A phenylalanine sits among isoleucines and methionines on a helical face of the flagellar protein FliJ from Rhizobiaceae, with charged residues around them. This patch is the site for a 63-residue minibinder.

The target sequence is MADSGQVRSRKLKRLVAVQRHLEKMAESELSAVTRQRAEVGEQMDLVIEAIGSMTPLHMQFSRHHSERFGRLMIRDSQLGGVQQVLEAQVLRERTKGDRLEEHMKEARSLEDREQDDSTLYDLLDLTMAGAKRENSEPL

The starting binder is MSILELILALLEKAAEPVAQGDPIAKRFQRKLLRKGRKEIRENPDGVSEESLAEFERIEREAE

This is the structural model for those sequences.
């Protein structure tokens, strides 16, 4: 029992590490989608700025700009849906990791207390063994 | 197609995402409204009454 007192916390520590890796992977995917949305936003900004520099001779491109802006809005909406899913996934993975870490810390605390008690009993046994030997006649 | 009419076309493309609460669409709606008001101010002769009325309707709904 005392010799295996660290096994539970070590198992939980490994599970925490796995769970934190899954959280990191989900965060990486979310970061990529956020970056893609920022790129779409930059392209929409360029369309809006192009409007301010248009001359009457460039009005033949106005349908192209309108159609491109529409496609960019659709893409942003699609990425927004993916972002919401990934945000929920990151939260789930973080919550799982946090709960596993709480259990690991609880196991560590109990194991430390058991080790402290075992050390005390070992010292008491040595004291009792010495007192017993002192009182016992040699065989 | 005038610059204001193009701005109105873009506002129409953004209308549904704005109604759904998309923060990026709302940001671009604000930018388009600012540009539209600037165009009206700087080029009033190029703005039809119909386009002005439509722009002002959208502007009121966005508040």
């Amino acid at each position: 029992m005392a010799d295996s007192g660290q096994v539970r916390s070590r198992k939980l520590k490994r599970l925490v590490a796995v769970q934190r890796h899954l959280e990191k992977m989900a965060e990486s995917e979310l970061s990529a989608v956020t970056r893609q949305r920022a790129e779409v936003g930059e392209q929409m900004d360029l369309v809006i700025e192009a409007i301010g520099s248009m001359t009457p001779l460039h009005m033949q491109f106005s349908r192209h700009h309108s159609e491109r802006f529409g496609r960019l809005m659709i893409r942003d909406s699609q990425l927004g849906g993916v972002q919401q899913v990934l945000e929920a996934q990151v939260l789930r993975e973080r919550t799982k990791g946090d709960r596993l870490e709480e259990h690991m810390k609880e196991a560590r605390s109990l194991e430390d207390r058991e080790q402290d008690d075992s050390t005390l009993y070992d010292l008491l046994d040595l004291t009792m063994a010495g007192a017993k030997r002192e009182n016992s006649e040699p065989l | 197609m005038s610059i204001l009419e193009l701005i109105l076309a873009l506002l129409e493309k953004a209308a549904e995402p704005v109604a759904q609460g998309d923060p990026i669409a709302k940001r671009f709606q604000r930018k388009l409204l600012r540009k539209g008001r600037k165009e009206i101010r700087e080029n009033p002769d190029g703005v039809s009454e119909e386009s002005l009325a439509e722009f002002e309707r959208i502007e009121r709904e966005a508040e």

All structures and outcomes here come from computer prediction, and none from measurement. Substitutions are always in the binder, and the residues they touch belong to the target. Each mutant is compared with the reference, the best design so far.

Q: In the binder's first helix, Leu6 touches target Ile51, Met54 and Ser62, Leu10 touches Ile51, Ser66 and Phe69, and Lys13 touches Ser66 and Gly70. After Leu6Val, Leu10His and Lys13Met, how well is it predicted to bind?

A: About as well as before, so the starting design remains the reference. Val6 loses Ser62, His10 keeps the leucine's partners, and Met13 trades Gly70 for Phe69. Apparently enough packing survives.

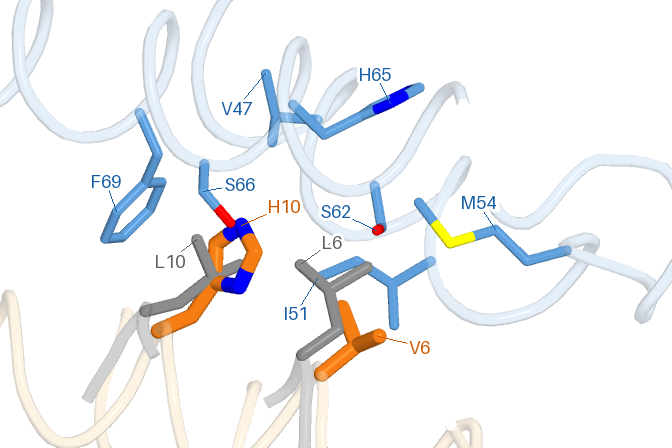
Leu10His and Leu6Val near target Ile51, Ser62 and Phe69, with old side chains gray, new ones orange and target residues blue. In every panel, a dashed line is a polar contact in that particular model; a bond that most other predictions lack is treated as absent in the text.

Q: Binder Ser2 grazes target Met59, while Lys31 lies against Ile48 and forms a salt bridge with Asp45. Is tighter or looser binding predicted after Ser2Ile and Lys31Asn?

A: Looser, and neither is kept. Ile2 packs against Met59 and Asn31 still touches Ile48, but a neutral amide cannot form the salt bridge. That loss, with reduced packing elsewhere, may outweigh the gains.

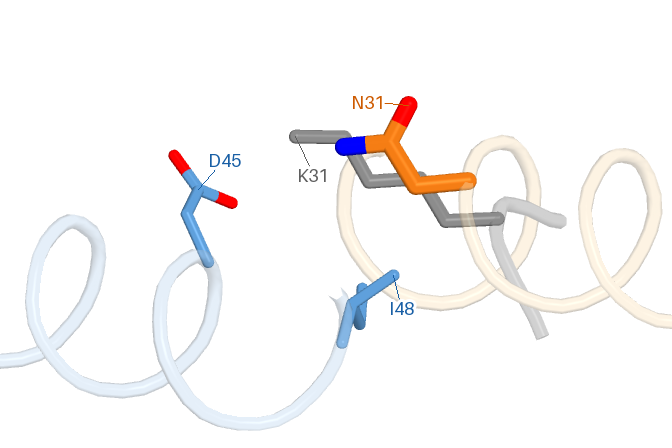
Lys31Asn beside target Asp45 and Ile48.

Q: Binder Ile3 brushes target Ile51, Met54 and Met59, and Leu10 rests on Ile51, Ser66 and Phe69. Do Ile3Thr and Leu10Phe make a better predicted binder?

A: Yes, and this mutant becomes the reference. Thr3 only skims Ile51, while Phe10 adds Val47, Ile48 and His65 to the leucine's contacts. The larger ring plausibly fills the space between the target's helices more fully, though its effect is not isolated.

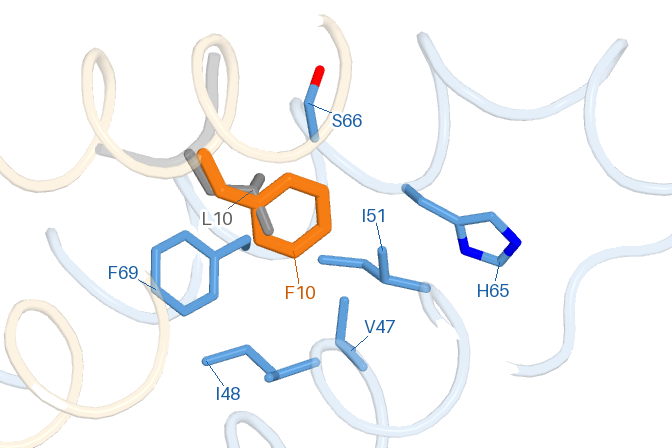
Leu10Phe among target Val47, Ile48, Ile51, His65 and Phe69.

Q: Binder Ile24 lies against target Asp76, and Arg27 now forms a salt bridge with Asp45. Would an Ile24Glu and Arg27His mutant be expected to lose grip?

A: Yes, by a large margin, and it is dropped. No reliable bound arrangement emerges. Glutamate may repel Asp76, and the shorter, mostly neutral histidine probably pairs poorly with Asp45.

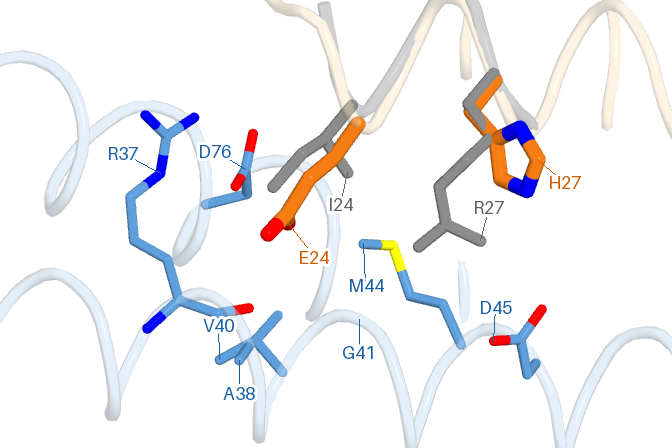
Ile24Glu and Arg27His, overlaid on the reference pose, near target Asp45 and Asp76.

Q: Binder Asp22, in a loop, forms a salt bridge with target Arg37 and also sits near Asp76. After Asp22Asn, how well is the design predicted to bind?

A: Better than before, and the substitution is carried forward. Asn22 gives up the salt bridge and hydrogen-bonds to Asp76, while several contacts elsewhere shift. The likely benefit is that a similarly sized amide replaces repulsion between two acids with a hydrogen bond.

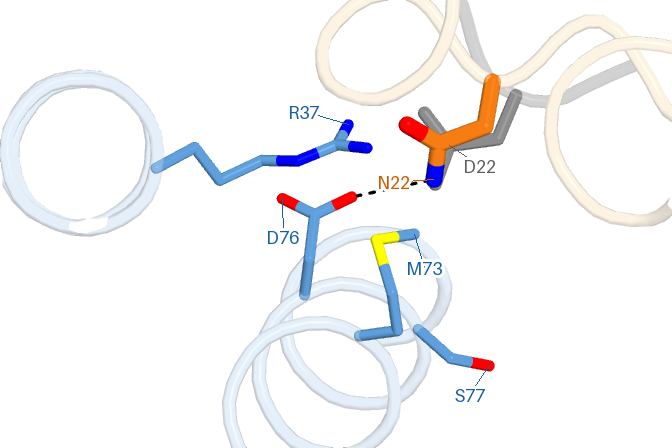
Asp22Asn near target Arg37, Asp76 and Ser77.

Q: Binder Leu6 touches target Ile51, Phe10 sits among Val47, Ile51, His65, Ser66 and Phe69, and Asn22 bonds to Asp76. Is modelled binding tighter or looser after Leu6Trp, Phe10Tyr and Asn22Leu?

A: Far looser, so the reference stands. Trp6 adds Met59 and Ser62, and Tyr10 bonds to the Ser66 backbone but loses Val47 and His65. Leu22 finds no steady partner, and binder Arg27 loses its salt bridge. These losses probably outweigh the new contacts.

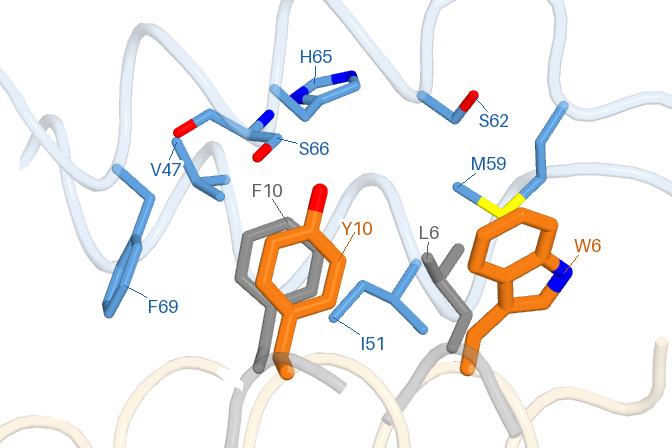
Phe10Tyr and Leu6Trp near target Ile51, Met59, Ser66 and Phe69.

Q: Binder Ile7 and Phe10 share target Ile51, with Phe10 also reaching Phe69 and its neighbors, while Arg27 engages Asp45 and the Gly41 backbone. Do Ile7Leu, Phe10Tyr and Arg27Met improve predicted binding?

A: No, they make it far worse and are discarded. The mutant cannot be placed with confidence. Methionine lacks arginine's charge, and tyrosine brings a hydroxyl into largely nonpolar surroundings, so either could contribute.

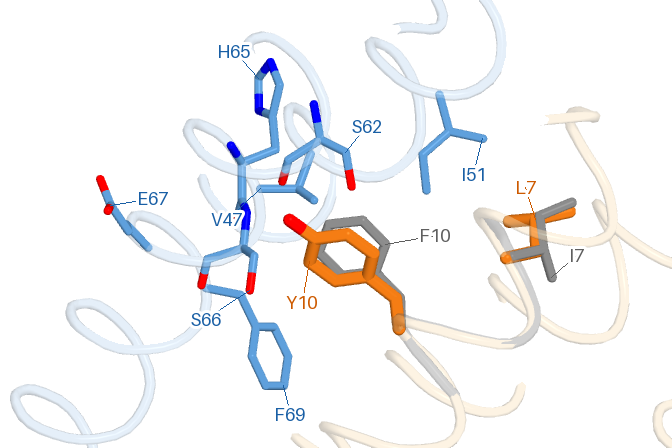
Phe10Tyr and Ile7Leu, overlaid on the reference pose, near target Ile51 and Phe69.

Q: Binder Ile24 touches target Gly41 and Asp76, and Arg27 holds Asp45 and the Gly41 backbone. With Ile24Trp and Arg27Ser, would the modelled grip loosen?

A: Yes, greatly, and the reference is unchanged. The new contacts are too uncertain to describe. Tryptophan may be too bulky here, and serine cannot supply the salt bridge.

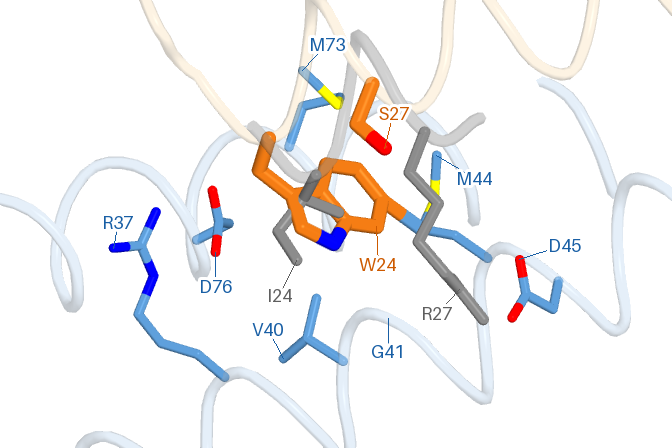
Ile24Trp and Arg27Ser near target Gly41, Asp45 and Asp76.

Q: Binder Leu6 leans on target Ile51. After Leu6Val alone, how well is the design expected to bind?

A: About as well as before, so leucine stays. Valine still reaches Ile51, suggesting that a smaller nonpolar side chain suffices.

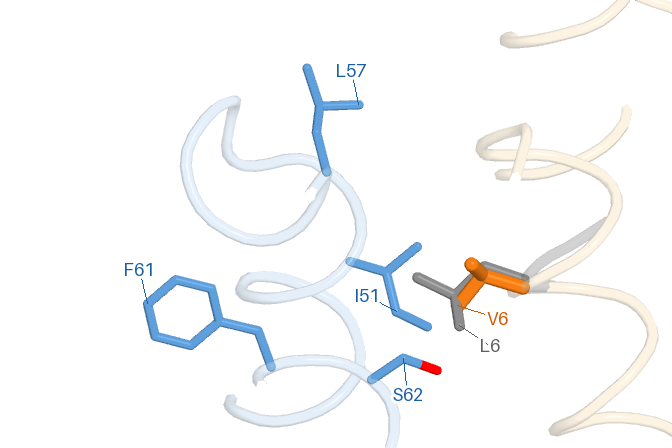
Leu6Val near target Ile51, Leu57, Phe61 and Ser62.

Q: Binder Ile24 touches target Gly41 and Asp76, Phe28 covers Met44, Val47, Ile48 and Phe69, and the binder's loop residue Asn43 has no steady partner. Is tighter or looser binding predicted after Ile24Thr, Phe28Lys and Asn43Arg?

A: Tighter, and all three enter the reference. Thr24 hydrogen-bonds to Asp76, and binder Asn22 gains a bond to Ser77. Lys28 still lies along Met44, Ile48 and Phe69, while adding a salt bridge to Asp45 and a bond to the Gly41 backbone. Arg43 stays clear of the target. Lysine's nonpolar stem and charged tip seem suited to this border between oily and acidic surfaces, but no single substitution can be credited.

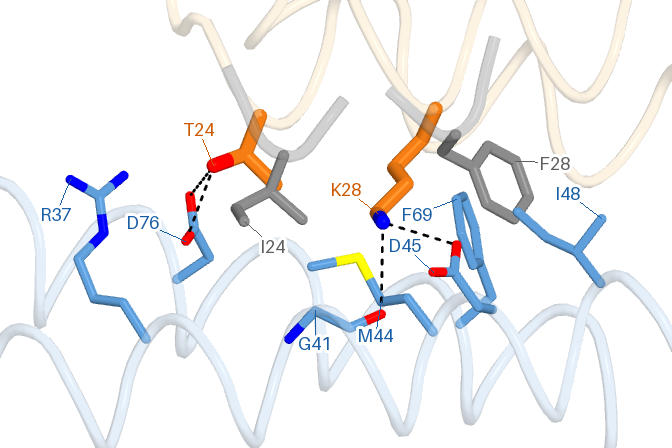
Phe28Lys and Ile24Thr near target Gly41, Met44, Asp45 and Asp76.

Q: Binder Phe10 contacts target Val47, Ile48, Ile51, His65, Ser66 and Phe69, while Ala14 just reaches Phe69 and Met73. Do Phe10Leu and Ala14Leu make a better predicted binder?

A: No, it is much the same, and neither is adopted. Leu10 keeps only Ile51, Ser66 and Phe69, while Leu14 settles against Phe69 and Met73. Packing gained at one position may offset packing lost at the other.

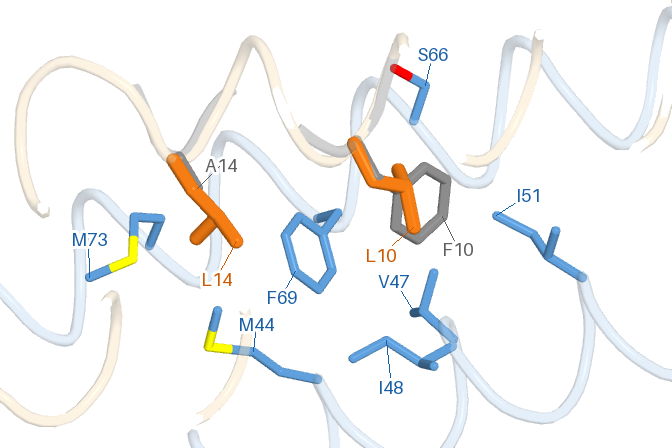
Phe10Leu and Ala14Leu near target Ile51, Phe69 and Met73.

Q: Binder Ile7 rests on target Ile51. Would an Ile7Val mutant be expected to lose grip?

A: No, its predicted grip is about the same, and isoleucine stays. Val7 keeps the contact, so the extra carbon appears dispensable.

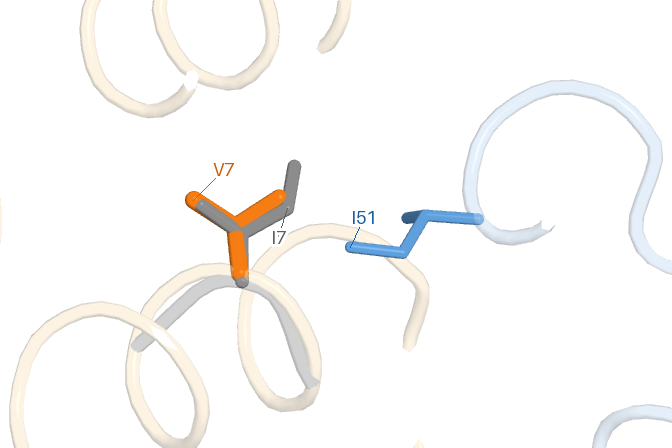
Ile7Val beside target Ile51.

Q: Binder Phe10 sits between the target's helices, against Ile51 and Phe69, and Lys31 crosses Ile48 and pairs with Asp45 and Glu49. After Phe10Tyr and Lys31Arg, how well is the design predicted to bind?

A: Far less well, with no dependable pose, and both are rejected. Every mutant carrying Tyr10 has fared badly, which casts suspicion on its hydroxyl. Each also carries other changes, however, and arginine's broader tip may fit poorly here.

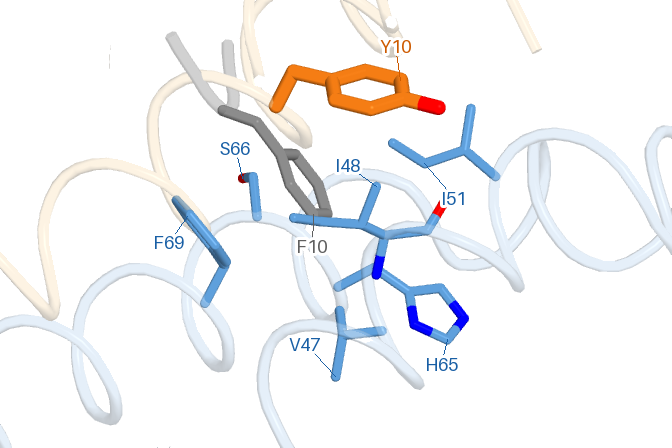
Phe10Tyr, overlaid on the reference pose, among target Val47, Ile51, His65 and Phe69.

Q: Binder Ser2 grazes target Met59, and Lys35 lies over Ile48 and Ile51 while pairing with Glu49. Is computed binding tighter or looser after Ser2Thr and Lys35Leu?

A: Neither, really, so the reference holds. Thr2 makes no lasting contact and Leu35 keeps only Ile51. This salt bridge seems expendable, perhaps because binder Lys31 also pairs with Glu49.

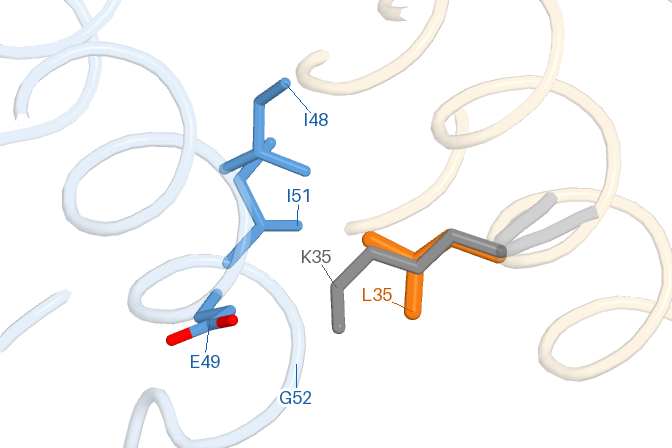
Lys35Leu near target Ile48, Glu49 and Ile51.

Q: Binder Phe10 spans the gap from target Val47 to Phe69, and Thr24 hydrogen-bonds to Asp76. Do Phe10Leu and Thr24Val improve predicted binding?

A: No, it hardly differs, and they are not kept. Leu10 touches only Ser66 and Phe69, Val24 meets Asp76 without a hydrogen bond, and binder Asn22 swaps Ser77 for Arg37. The contacts do not explain why these losses cost so little.

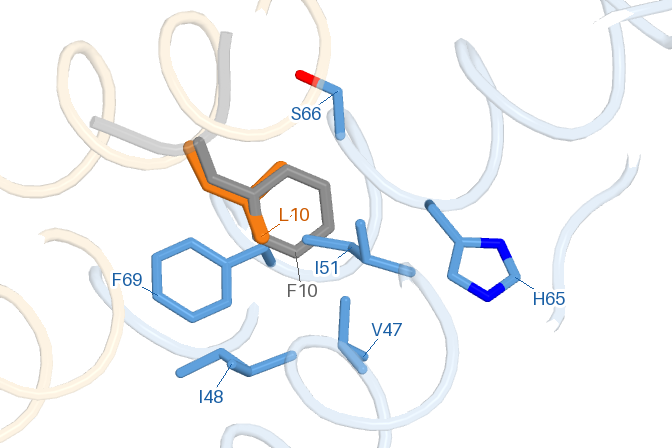
Phe10Leu among target Val47, Ile51, Ser66 and Phe69.

Q: Binder Met1 brushes target Met59 and Ser62, Phe10 nestles by Ile51 and Phe69, and Lys31 pairs with Asp45 and Glu49. With Met1Ile, Phe10Glu and Lys31Arg, would the predicted grip loosen?

A: Yes, sharply, and the mutant is set aside without a trustworthy pose. Burying glutamate's charge among nonpolar residues is probably costly, though Arg31, shared with an earlier poor mutant, may contribute.

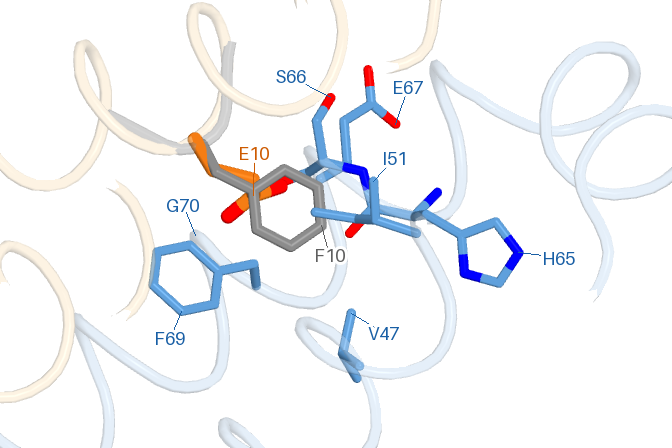
Phe10Glu, overlaid on the reference pose, near target Val47, Ile51, Glu67 and Phe69.

Q: Binder Pro17 touches target Met73, Lys31 pairs with Asp45 and Glu49, and Leu32 meets Ile48 and Phe69. After Pro17Thr, Lys31Asn and Leu32Trp, how well is the design expected to bind?

A: Much less well, and none is retained. Its placement on the target is uncertain. Asparagine again removes the charge at position 31, and tryptophan may overcrowd the leucine's space.

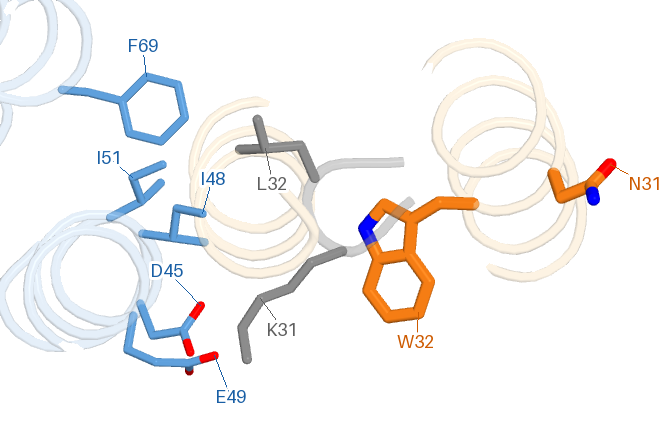
Lys31Asn and Leu32Trp, overlaid on the reference pose, near target Asp45, Ile48, Glu49 and Phe69.

Q: Binder Thr24 bonds to target Asp76, and Lys28 pairs with Asp45 while lying along Gly41, Met44, Ile48 and Phe69. Is tighter or looser binding predicted after Thr24Lys and Lys28Tyr?

A: Looser, so the reference stays. Lys24 forms a salt bridge with Asp76 but approaches the positive Arg37, and binder Asn22 loses its bonds to Asp76 and Ser77. Tyr28 keeps most of the packing but offers Asp45 only a hydrogen bond. The new charge pair probably fails to repay what is disrupted.

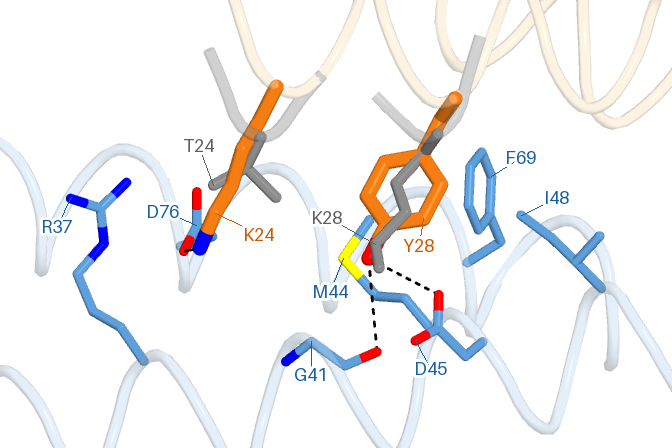
Lys28Tyr and Thr24Lys near target Arg37, Asp45 and Asp76.

The best design carries Ile3Thr, Leu10Phe, Asp22Asn, Ile24Thr, Phe28Lys and Asn43Arg, and is predicted to bind far better than the start, in a confidently modelled complex.

Its sequence is MSTLELILAFLEKAAEPVAQGNPTAKRKQRKLLRKGRKEIRERPDGVSEESLAEFERIEREAE

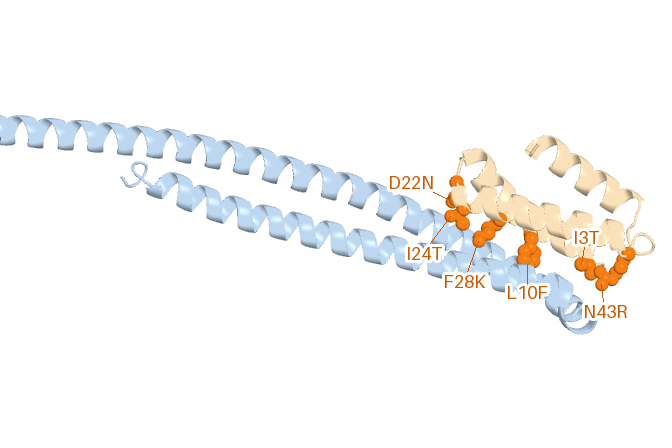
The whole final complex, with the target pale blue, the binder pale orange and side chains that differ from the start as orange spheres.

The predictions favor a nonpolar center with polar edges matched to the target's acids. Binder Phe10 and Leu32 cover the region around target Ile48 and Phe69, Leu6 and Ile7 cover Ile51, and Pro17 and Ala25 meet Met73. Valine is tolerated at position 6 or 7. At position 10, phenylalanine reaches the most target surface, though leucine does about as well in the combinations tried.

At the edges, they favor neutral Asn22 and a small residue such as Thr24 facing target Asp76, and binder Lys28 and Lys31 facing the acidic patch of Asp45 and Glu49. The charge on binder Lys35 appears optional.

They disfavor an acid at binder position 22, tyrosine or glutamate at 10, charged or bulky residues at 24, and replacing Arg27 or Lys31. Only the first of these cautions rests on a single substitution; the others are inferred from mutants with several changes.